# Side-chain swaps in a minibinder against phosphoenolpyruvate-protein phosphotransferase

The site considered here on bacterial phosphoenolpyruvate-protein phosphotransferase poses a mixed chemical problem. A strand offers backbone groups that need hydrogen-bond partners, while the neighbouring helical surface offers hydrophobic side chains interspersed with polar and charged ones. A binder must cover the hydrophobic patch without burying those polar groups unpaired. Every structure and binding outcome described here is computed, and none comes from experiment.

Target sequence: MIEVPAAAVIADQLAKEVDYFSIGTNDLIQYSLAIDRSNERVTYLYEPLHPAVLRLIKRIVDAAHEAGIRVAMCGEMAGDPLCCPILLGMELDELSMNHLAIPRIKRILQQSSLEESRKLLAQALSYKSAAEVRAYVQNYMIHHFPDEFQKREL

Starting sequence of the 93-residue binder: RRWELNAVAEDATEDDLDDGPVREITEDEADQALDDQLDEADAAVDSGSIEARIRMRTDDDGRLVLDILLIVYARDEDGDLRLKKAYRLRFEQ

In the starting model, the binder's first strand pairs with the target backbone, using A52, I54 and M56 to meet target M97, L95 and D93, respectively. The binder's second helix lies against target H99, I102, P103 and K106, and its second and third strands extend the interface toward target L109 and Q110. Each variant carries one swap and is compared with the working design, the best sequence found up to that point.

## 1. R55N

With R55N, the binder is predicted to bind the target as readily as before. Binder R55, on the first strand, lies against target E94 and forms a salt bridge with it. The shorter, neutral asparagine only grazes target R70, D93 and E94, and binder T58 also loses contact with target L114. The salt bridge therefore appears dispensable, perhaps because binder R53 also pairs with E94. The working design keeps R55.

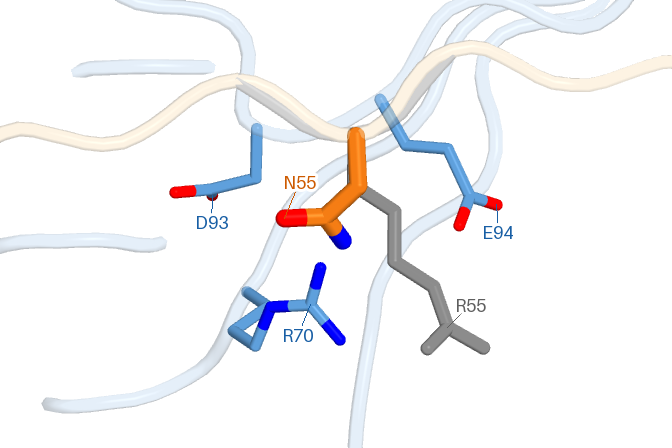
The R55N swap beside target R70, D93 and E94, with the old side chain in gray, the new one in orange and target residues in blue. These views use one predicted model apiece and draw its polar contacts as dashes; a bond that most other predictions lack is treated as absent in the text.

## 2. D80R

Relative to the working design, D80R seems in the models to leave complex formation unaffected. The swap reverses a charge on the binder's third strand, but neither aspartate nor arginine makes lasting contact with the target. The charge probably matters little because it has no partner across the interface. The swap is not retained.

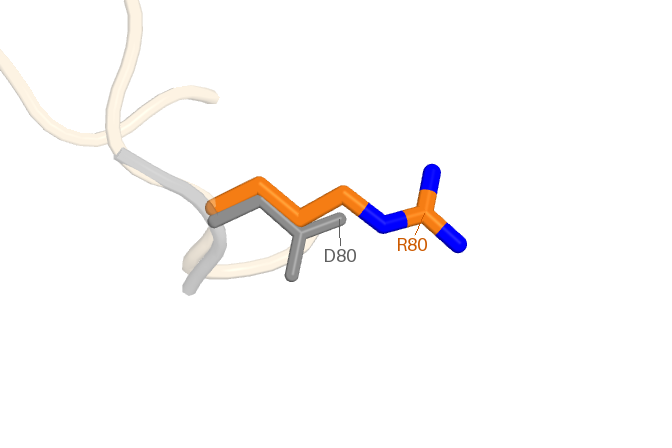
The D80R swap, with no target residue near enough to be shown.

## 3. A7E

A7E is expected to leave binding essentially as it is. Position 7 sits in a binder loop, and neither alanine nor the longer, acidic glutamate engages the target. Elsewhere, binder A41 parts from target H99 and binder T58 from target L114, with no evident cost. The working design remains the starting sequence.

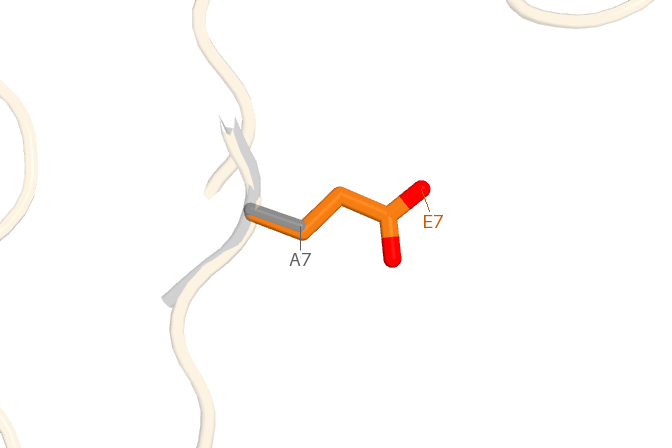
The A7E swap, which lies too far from the target for any of its residues to be drawn.

## 4. W3F

The W3F variant and the working design are computed to bind about equally well. Binder W3 reaches from a loop to rest against target K106 and Q110, whereas the smaller phenylalanine ring merely brushes Q110. Binder F91 picks up contact with K106, while binder L34 loses it. The contact of binder A41 with target H99 and the salt bridge from binder R53 to target E94 also disappear. The large indole ring seems unnecessary, possibly because F91 can cover part of the same surface. W3 stays.

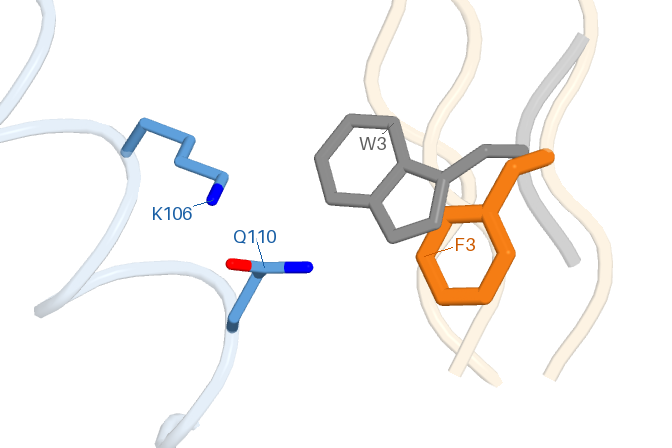
The W3F swap next to target K106 and Q110.

## 5. L64I

If the binder carries L64I, it is predicted to bind about as strongly. On the binder's second strand, L64 touches target L88. Isoleucine, which branches closer to the backbone, meets target S112 and S113 instead. Exchanging a hydrophobic partner for small polar ones brings no clear penalty, which suggests that this edge of the interface tolerates either shape. L64 is kept.

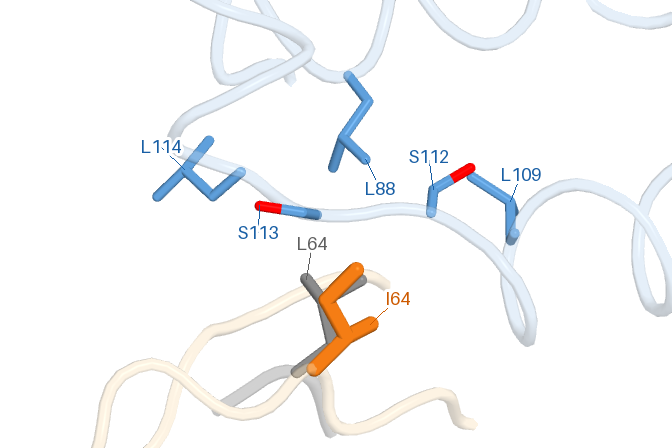
The L64I swap among target L88, L109, S112, S113 and L114.

## 6. L38I

Given L38I, the modelled binder engages the target much as before. Binder L38 projects from the second helix onto target H99 and P103. Isoleucine preserves those contacts and also reaches target I102. Binder M56 gains contact with target E94, and binder F91 replaces L34 against target K106. An aliphatic side chain of the same volume appears to suit this largely nonpolar surface equally well, and the working design is unchanged.

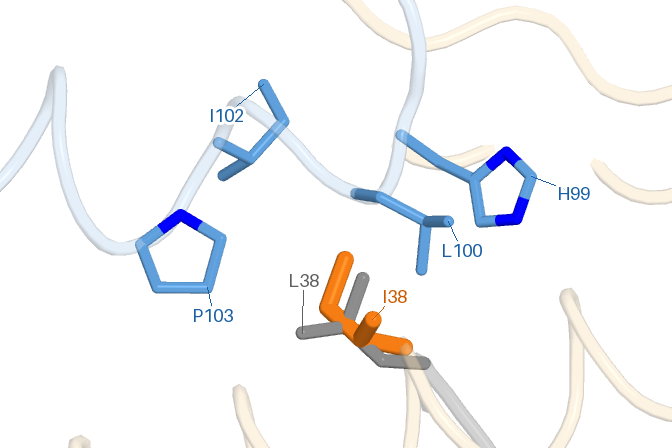
The L38I swap facing target H99, L100, I102 and P103.

## 7. R1E

Compared with the working design, R1E appears neutral for predicted complex formation. The binder's N-terminal arginine only skims target Q110, and glutamate makes no persistent contact. Binder A41 again loses target H99, and binder R53 its salt bridge to target E94. A chain end so loosely engaged probably contributes little with either charge. The swap is set aside.

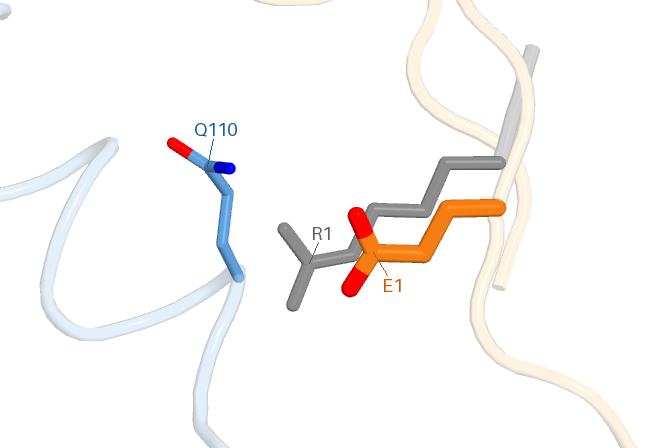
The R1E swap near target Q110.

## 8. T58V

T58V is expected to make no appreciable difference to binding. Threonine and valine are similar in shape, and from the binder's first strand both rest against target L114. Replacing a hydroxyl with a methyl group might suit a leucine neighbour, but no advantage emerges. The salt bridge between binder R53 and target E94 is also absent in this model. T58 is retained.

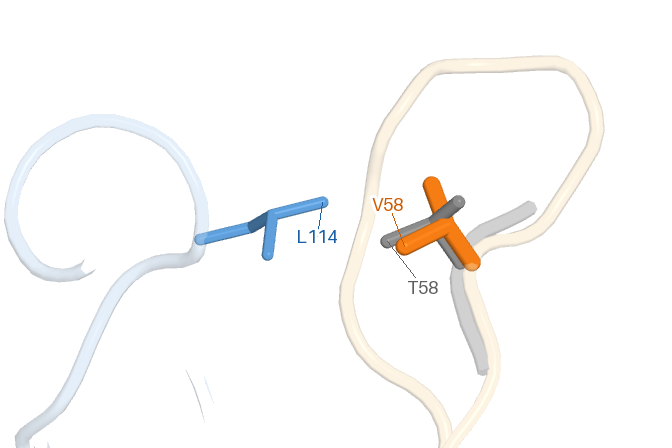
The T58V swap alongside target L114.

## 9. L70V

Set against the working design, the L70V variant has about the same predicted affinity. Binder L70, on the second strand, makes only glancing contact with target H99, and the shorter valine no longer reaches the target consistently. That marginal contact seems to be worth little. The working design keeps leucine.

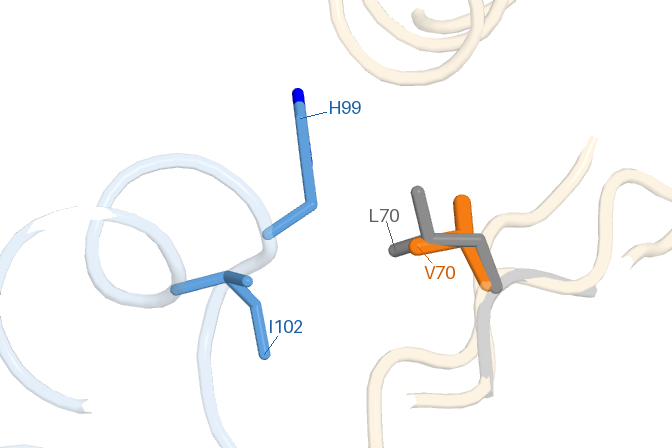
The L70V swap in the vicinity of target H99 and I102.

## 10. R53N

A binder bearing R53N is predicted to hold the target about as strongly. Binder R53 lies across target E94 and S96 and forms a salt bridge with E94. Asparagine still touches both, but trades the salt bridge for a hydrogen bond to S96. Binder R55 loses its own salt bridge to E94 as well. Since neither ion pair survives, charge pairing with E94 appears optional, although the new hydrogen bond may compensate in part. The swap is not carried forward.

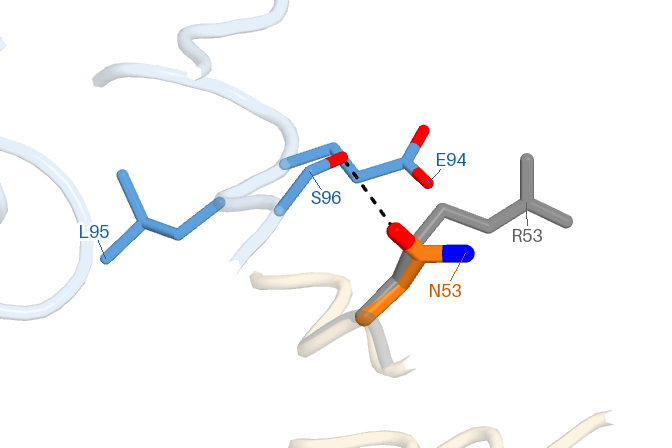
The R53N swap across from target E94, L95 and S96.

## 11. D42A

With D42A in place, the binder is computed to associate about as readily as before. Binder D42, on the second helix, forms a hydrogen bond with target H99, whereas alanine has no stable target contact. The contacts of binder A41 with H99 and binder T58 with target L114 also lapse. The hydrogen bond may add little because water can satisfy the same groups. D42 remains.

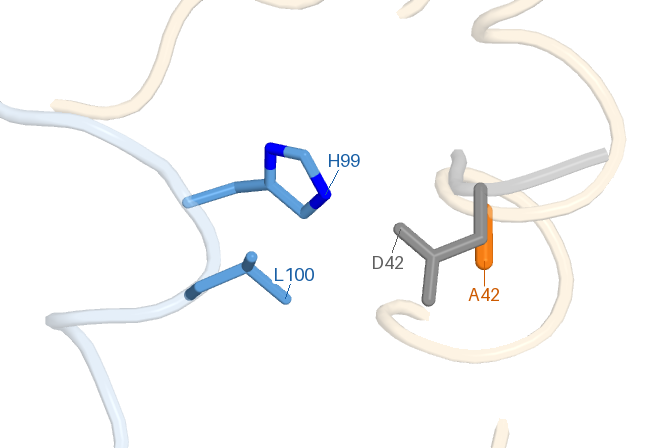
The D42A swap close to target H99 and L100.

## 12. I50V

Relative to the working design, I50V is predicted to favor complex formation. Position 50 lies on the binder's first strand, and both isoleucine and valine rest against target H99. Valine keeps the β-branching that suits a strand while shedding one carbon. The smaller side chain may let the histidine settle more comfortably, but the contacts are unchanged and do not explain the gain. The I50V variant becomes the working design.

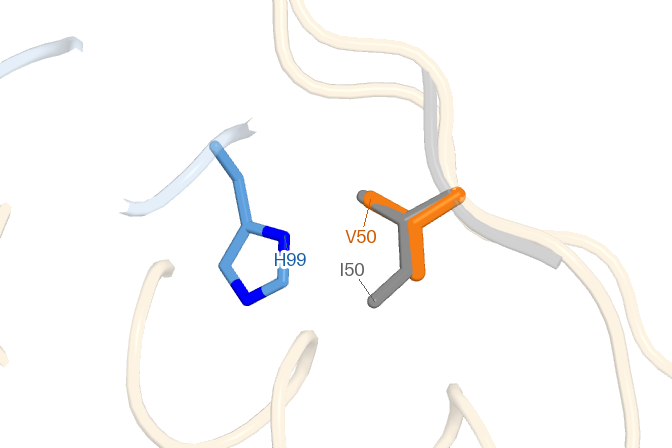
The I50V swap against target H99.

## 13. A7E in the I50V background

A7E, now added to I50V, is expected to leave binding as it is. Neither side chain at this binder loop position holds a contact with the target, and this time no contacts change elsewhere. The agreement between backgrounds supports the view that position 7 lies outside the interface. The working design continues with I50V alone.

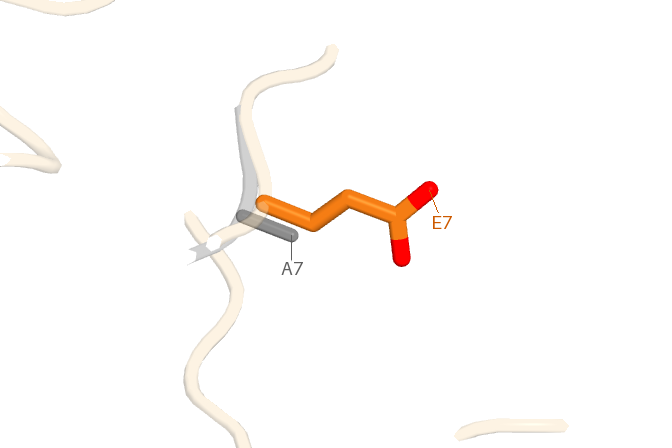
The A7E swap in the I50V background, with no target residue within drawing range.

## 14. L38F

Between the L38F variant and the working design, the variant is predicted to bind more weakly. Phenylalanine keeps the leucine's contacts with target H99 and P103 and adds target I102, but binder L34 loses its own contact with I102. Isoleucine at position 38 reaches the same target residues without penalty, so touching I102 is unlikely to be the problem. More plausibly, the bulky, rigid ring crowds the space between the helices and displaces L34. L38 is kept.

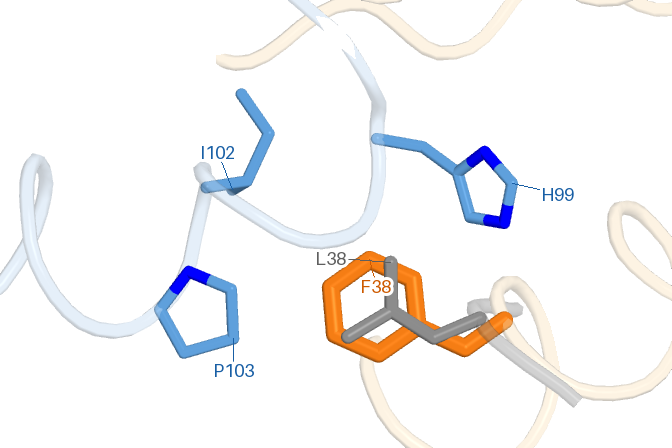
The L38F swap opposite target H99, I102 and P103.

## 15. V72L

If the binder also carries V72L, it is predicted to bind the target more strongly. Neither valine nor leucine at this position on the binder's second strand makes sustained contact with the target. The only contact change is that binder W3 leaves target Q110, which does not account for the improvement. The larger leucine might adjust the binder's internal packing, though this is conjecture. V72L joins I50V in the working design.

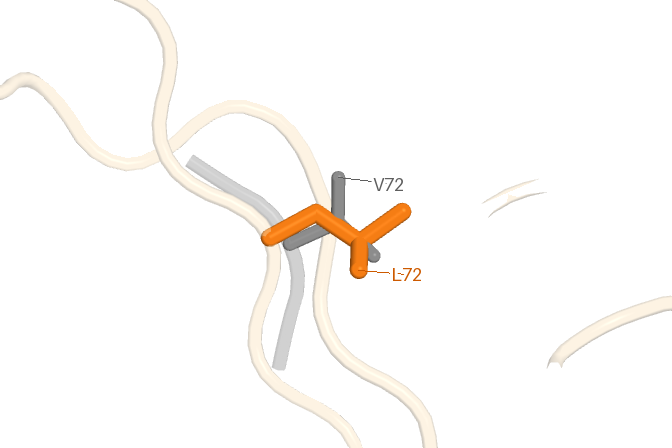
The V72L swap, with no target residue close enough to appear.

## The resulting design and the requirements of the site

The best design is I50V+V72L, which is predicted to bind better than the starting sequence and has a confidently modelled interface.

Final sequence: RRWELNAVAEDATEDDLDDGPVREITEDEADQALDDQLDEADAAVDSGSVEARIRMRTDDDGRLVLDILLILYARDEDGDLRLKKAYRLRFEQ

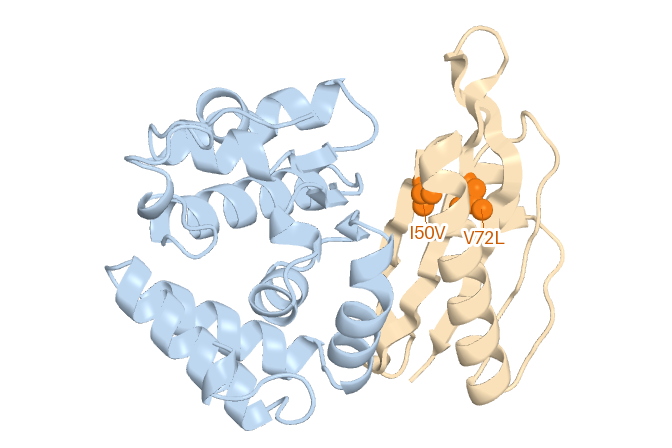
The whole final complex, with the target in pale blue, the binder in pale orange and the I50V+V72L side chains as orange spheres.

The predicted interface rests on strand pairing backed by hydrophobic packing. Binder A52, I54 and M56 hydrogen-bond to the backbone of target M97, L95 and D93. Together with binder L34, L66 and I68, they cover target L92, L95, M97, I102, I105, L109 and part of K106. None of these binder positions is swapped here, so the case for keeping them nonpolar comes from the models' contacts alone.

Around target H99 and P103, the predictions favor compact aliphatic side chains: valine over isoleucine at binder position 50, and leucine or isoleucine at 38, where phenylalanine is best avoided. They also favor leucine over valine at 72, apparently through an indirect effect. The salt bridges to target E94 and the hydrogen bond from binder D42 to target H99 appear dispensable in the variants examined, and changing the charge at binder position 1, 7 or 80 offers no predicted gain. Overall, the predictions favor a binder that preserves the paired strand and its hydrophobic flank without adding bulk against the target helix.